Engineer: The target is RuvA, a subunit of the Holliday junction branch migration complex, from a candidate division WOR-3 bacterium: MIEKLKGKILEKKPDSIILDYNNLGLKIFISLNTACRIGNVGSECELYTYLHLQKDEISLYGFYDEEERRFFILLTEISGVGPKGAINILSYFTPEEVREIIINKKAENLKKVPGIGPKKAEAIIFHLKDVFTEKKEYQQKRNELYENALKALMNLGLTKKEAETKLRKVKIENQSLEEIVKQALKE

The starting design is a 69-residue minibinder: GVEEFKRELQTLKNVRPEDLPAEFMRLVREFAANEKEENPEQAEEIPREAIYEAFEFYLEVREEMRRRQ

In silico complex, binder last:
Amino acid sequence: MIEKLKGKILEKKPDSIILDYNNLGLKIFISLNTACRIGNVGSECELYTYLHLQKDEISLYGFYDEEERRFFILLTEISGVGPKGAINILSYFTPEEVREIIINKKAENLKKVPGIGPKKAEAIIFHLKDVFTEKKEYQQKRNELYENALKALMNLGLTKKEAETKLRKVKIENQSLEEIVKQALKE
Amino acid sequence: GVEEFKRELQTLKNVRPEDLPAEFMRLVREFAANEKEENPEQAEEIPREAIYEAFEFYLEVREEMRRRQ
């Protein structure tokens, strides 16, 4: 629904901001990781967003990147882990760190997060283990396709840096190598 | 506790600017873990005031580093 928001930061706290979007002061809940990465009051920022709707409450959550938002959504799907629990986990760990914790079954690390006890930590690992197993295979196939596209762009005369920059803007999923290269050259 | 956390925050002044966010987050993680261990009854609510004060300090250090560059 609301995918991204760009605006000026009016107020900044470790767990939220007020963003000026076309003269609307929007309260956006964020992780501490995101709070540390965005600029100061008065600067412009762009956040990926998630609108959380409940019977009596509408809340807007903001994320530094798509991966943080994806992990937020995955975490909120776990019984007993709501939006606040997911934000707490992402305030303590980056998405990459969460992935490592899940793959290596390090429940001890998750228990350090406020509101995450032994039962929740094990439930989080159990639920997400299967997700990341499938993503690992998908990621390996995606990485292979990316490397081939990188080689193709370099064969066309781009430096490695230029090719990487071009490919950063291209969606790789469900596309042929030819389509990826064509899109990268247009971006 | 809080006083130890505040002392450890002072080390942020000596880190490289590129490492500052990660070091701040590490200190917050350690503080939260220690507080949870010593005060299990407050598992969901870590002292918000301590984190808010730490965040303000982090922003001051970040701004100081910007001025020196």

What is the site like?

Analyst: It spans target residues K12 to D15, a mostly helical stretch from L32 to N40, and a patch around Y92, with K112 and P114 nearby. The starting binder has no reliable placement on the target. All structures and outcomes here come from computation, not laboratory measurement.

Engineer: The first round changes binder A to P at position 43, in helix 3. What happens?

Analyst: With the binder unplaced, alanine has no assignable contacts. Predicted binding is essentially unchanged, so the starting design remains the template, the best design so far. Proline only grazes target P114 and G115.

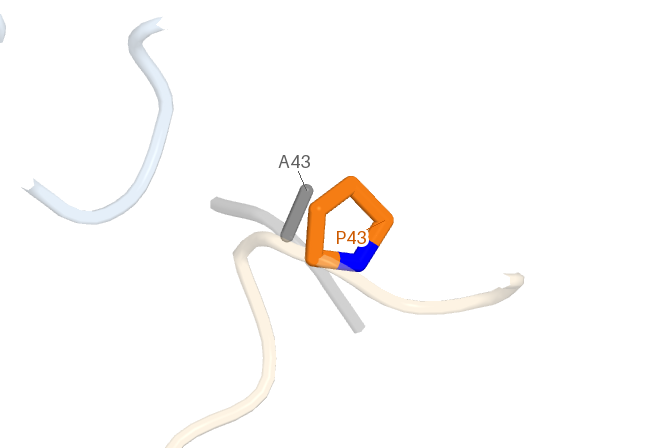
A to P at position 43, old side chain gray and new orange, with no target residue (otherwise blue) near enough to draw. Each close-up shows one of several predicted models, with close polar atoms joined by dashes; only those that persist from model to model count as bonds in the text.

Engineer: And R to W at position 62, in the same helix?

Analyst: Arginine's partners are likewise undefined. The mutation is computed to be unfavorable. The binder remains unplaced, so no contact explains why.

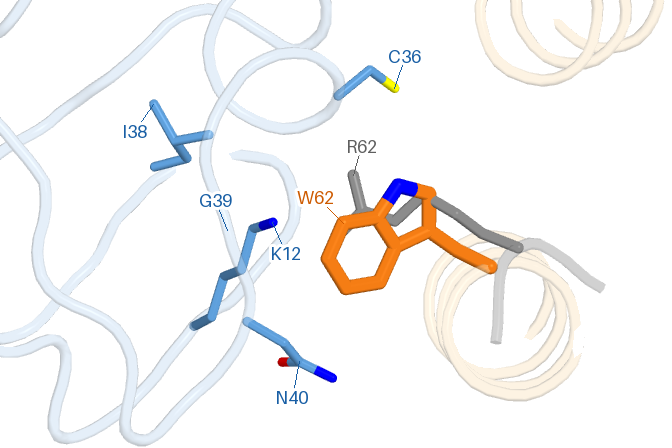
R to W at position 62, with target K12, C36, I38 and N40.

Engineer: What about F to H at both position 24, in helix 2, and position 55, in helix 3?

Analyst: Neither phenylalanine has established contacts. Predicted binding is weaker. The placement stays uncertain, so blaming the more polar rings is only a guess.

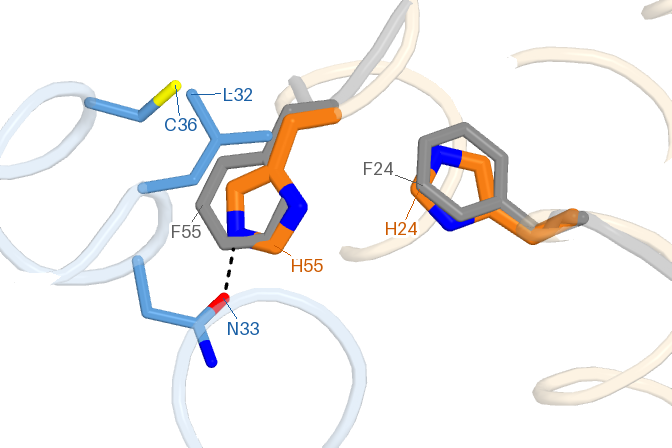
F to H at positions 24 and 55, with the old binder overlaid on the new pose beside target L32, N33 and C36.

Engineer: Then F to M at position 55, with Y to F at position 58?

Analyst: Both helix 3 rings lack known partners, and the pair is computed to be unfavorable. No dependable pose emerges, and the two effects cannot be separated.

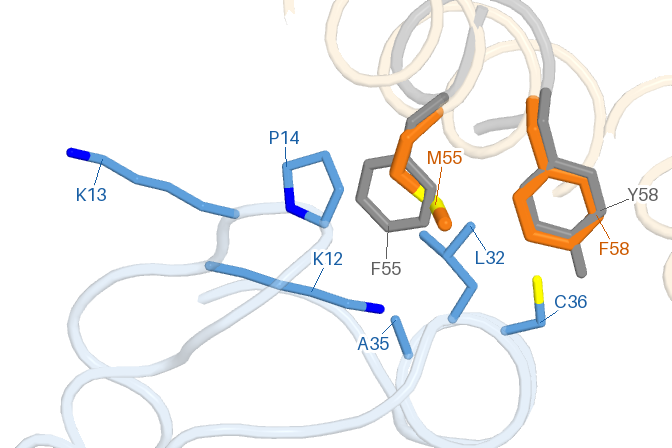
F to M at position 55 and Y to F at position 58, with target K12, P14, L32 and C36.

Engineer: How does F to Y at position 24 fare?

Analyst: What the phenylalanine touches is still unresolved. Predicted binding comes out weaker. The added hydroxyl may be poorly tolerated, though there is no trustworthy pose to confirm that.

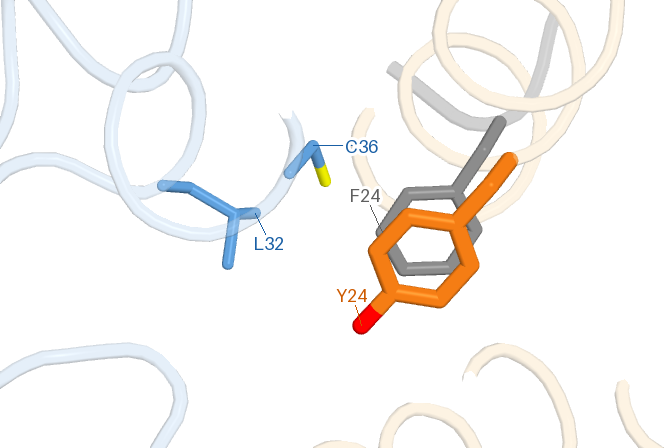
F to Y at position 24, with target L32 and C36.

Engineer: And F to W at position 55?

Analyst: Again there are no starting contacts to compare. The larger ring is computed to be unfavorable. The binder stays unplaced and the cause is unclear.

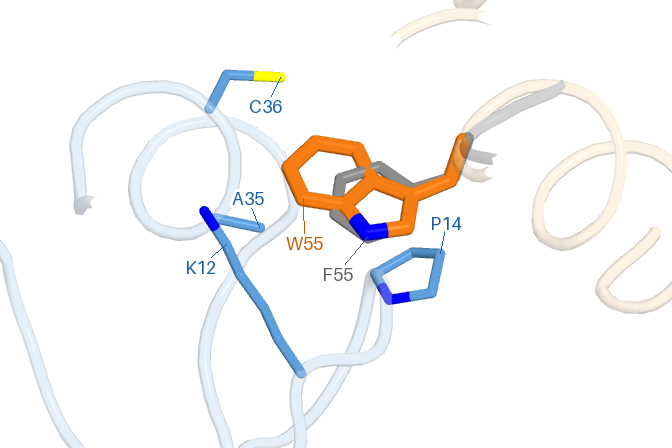
F to W at position 55, with the old binder overlaid on the new pose beside target K12, P14, A35 and C36.

Engineer: What does L to E at position 59 do?

Analyst: This helix 3 leucine has no defined partner. Predicted binding is far stronger, and E59 enters the template. The binder now has a credible pose, with glutamate lying against target K12 and forming a salt bridge. That charge pairing, which leucine cannot offer, probably helps fix the binder's orientation.

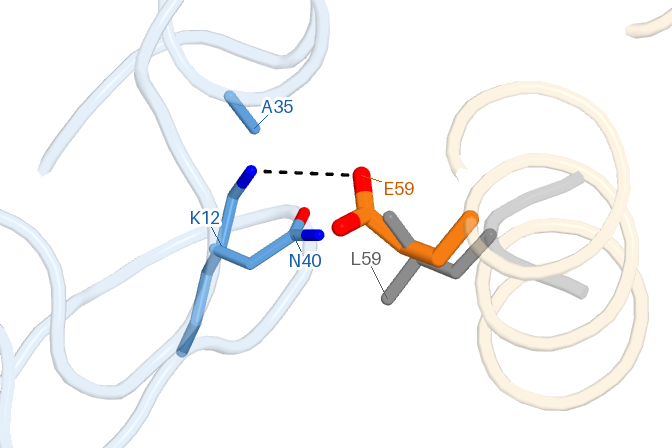
L to E at position 59, with target K12, A35 and N40.

Engineer: Next is K to D at position 36, in helix 2.

Analyst: Lysine hydrogen-bonds to the target backbone at K111, V113 and I116. Replacing it makes predicted binding weaker, so it stays. Aspartate keeps no stable contact, presumably because it is short and cannot donate hydrogen bonds to backbone carbonyls.

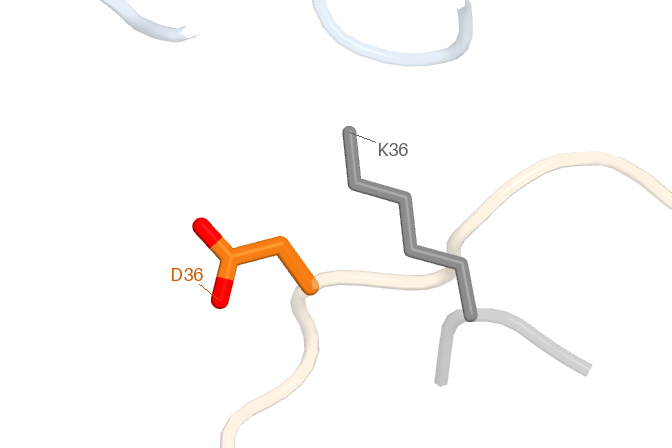
K to D at position 36, with the old binder overlaid on the new pose and no target residue within drawing range.

Engineer: What about V to T at position 28?

Analyst: Valine, in helix 2, rests against target L32. The mutation is computed to be favorable and is carried forward. Threonine touches the same leucine. Its similar shape likely preserves the packing, but the contacts do not explain the gain.

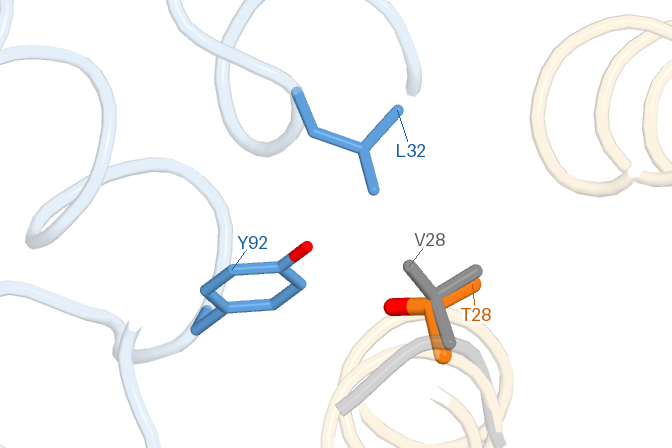
V to T at position 28, with target L32 and Y92.

Engineer: And N to E at position 34, also in helix 2?

Analyst: Asparagine makes no lasting target contact. Predicted binding holds level, and the template is unchanged. Glutamate finds no partner either, which may be why its charge matters little.

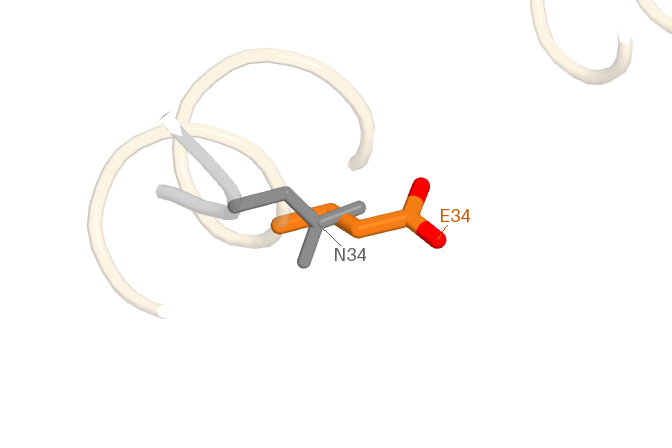
N to E at position 34, with no target residue close enough to show.

Engineer: How about A to R at position 32?

Analyst: Alanine sits in helix 2 against target Y92. Predicted binding is stronger, and R32 joins the template. Arginine also meets Y92, perhaps covering more of the ring. Binder M25 shifts from target Y92 to S91, binder A33 leaves target K112, and binder K36 loses its bond to target K111, so the gain may reflect a broader resettling.

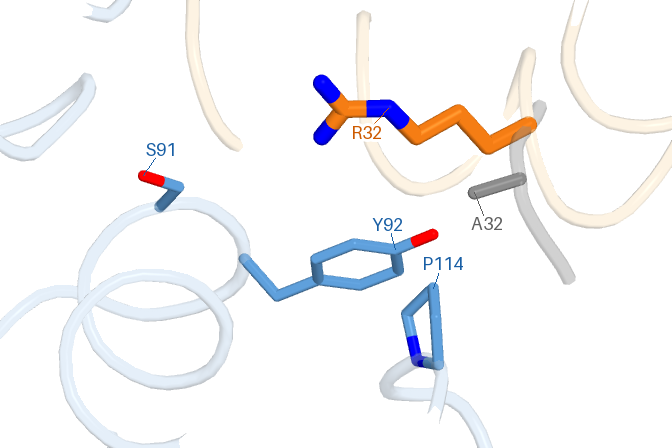
A to R at position 32, with target S91, Y92 and P114.

Engineer: What follows from F to Q at position 55?

Analyst: Phenylalanine now nestles among target K12, K13, P14, L32, A35 and C36. The mutation is computed to be highly unfavorable. Glutamine retains only P14, while binder E59 moves its packing from target K12 to N40. A flexible polar amide probably cannot replace a ring that fills this largely nonpolar hollow.

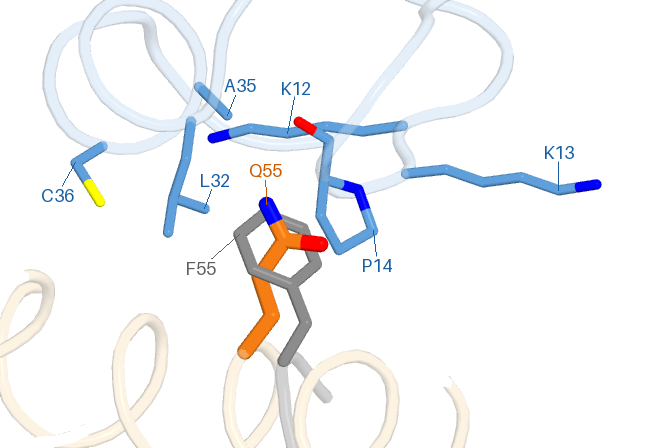
F to Q at position 55, with target K12, K13, P14, L32, A35 and C36.

Engineer: Now V to A at position 15, together with P to E at position 21?

Analyst: The valine lies in a loop without steady target contact, while the helix 2 proline touches target C36 and R37. Predicted binding is much weaker. Glutamate keeps C36 and forms a salt bridge with R37, and binder K36 regains its backbone bonds, but binder M25 loses target S91, F93 and T94. The lost packing may outweigh the polar gains, though neither mutation can be blamed alone.

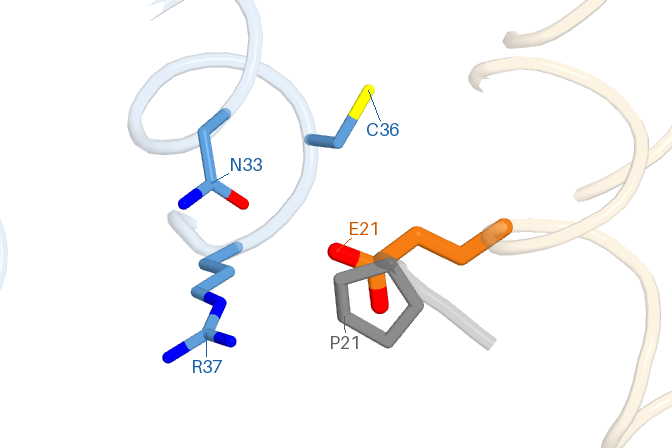
P to E at position 21, with target N33, C36 and R37.

Engineer: And D to E at position 19?

Analyst: This helix 2 aspartate has no regular target partner. The mutation is computed to be roughly neutral and is not kept. Glutamate carries the same charge and also stays out of contact.

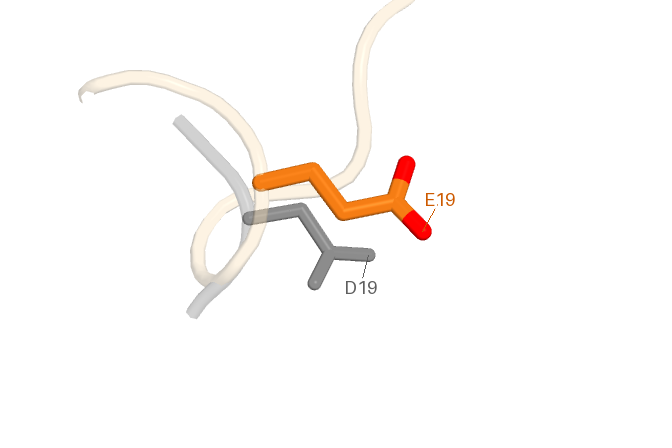
D to E at position 19, with no target residue near enough to draw.

Engineer: What about N to E at position 34 combined with P to I at position 47, in helix 3?

Analyst: Neither original residue engages the target. The pair is computed to be favorable, and both enter the template. Neither replacement makes a steady contact. Since E34 alone changes little on an earlier template, I47 may be responsible, perhaps by steadying the helix, but it is never tested alone.

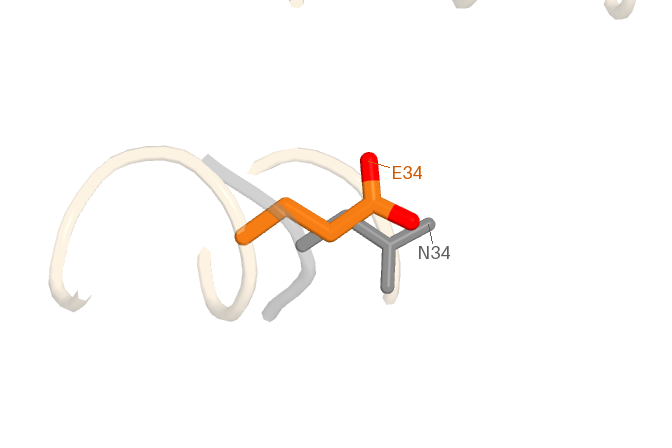
N to E at position 34, with no target residue within drawing range.

Engineer: How does E to R at position 8 fare?

Analyst: Glutamate, in helix 1, has no persistent target contact. Predicted binding is about the same, so the template stands. Arginine has none either, and a new hydrogen bond from binder E63 to target N40 brings no evident benefit.

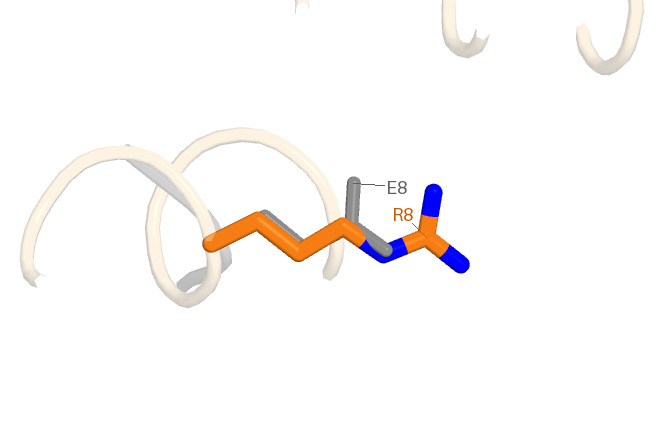
E to R at position 8, with no target residue close enough to show.

Engineer: And E to Q at position 63, in helix 3?

Analyst: Glutamate just brushes target N40. Predicted binding hardly moves, and E63 stays. Glutamine sits more closely against N40, apparently a contact of little consequence.

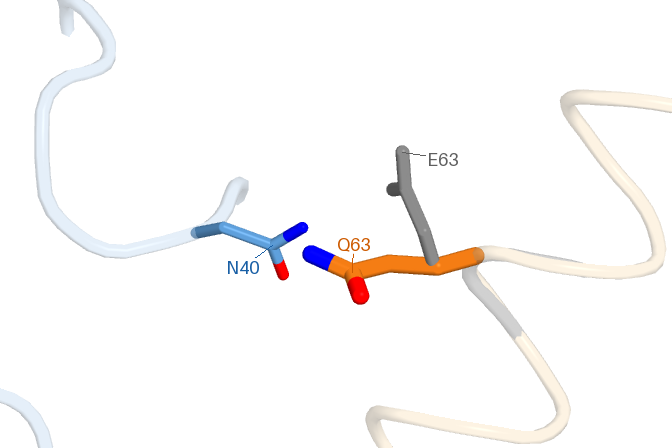
E to Q at position 63, with the old binder overlaid on the new pose beside target N40.

Engineer: Which design comes out best overall?

Analyst: The one carrying T28, R32, E34, I47 and E59, whose predicted binding is far stronger than the starting design's, with a confidently modelled interface: GVEEFKRELQTLKNVRPEDLPAEFMRLTREFRAEEKEENPEQAEEIIREAIYEAFEFYEEVREEMRRRQ

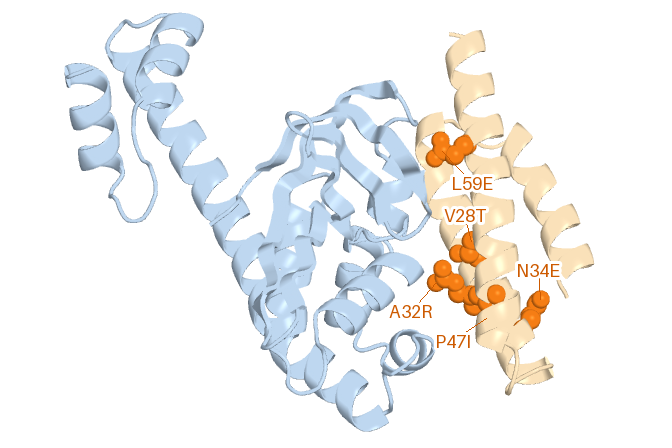
The final complex, target pale blue and binder pale orange, with side chains that differ from the start as orange spheres.

Engineer: What does this target want from a binder?

Analyst: The predictions favor nonpolar packing from two helices, edged by complementary charges. On helix 3, that means phenylalanine at 55, between target P14, L32 and C36, and an acid at 59 facing target K12. Binder I51 and Y52 cover target P14, while binder Y58 and R62 hydrogen-bond to the target backbone around C36.

On helix 2, binder P21 and F24 lie against target C36, binder M25 spans target L32 to F93, and binder R29 pairs with target E97. Positions 25, 29, 51 and 52 are never mutated, so their roles rest on modelled contacts alone. Threonine at 28 and arginine at 32 are favored, as is the pairing of E34 with I47 outside the interface.

The predictions argue against glutamine at 55, aspartate at 36, and A15 combined with E21. With less structural support, they also disfavor the other replacements tried at 24 and 55, and tryptophan at 62. An extra salt bridge or hydrogen bond appears to be a poor trade when it costs established packing.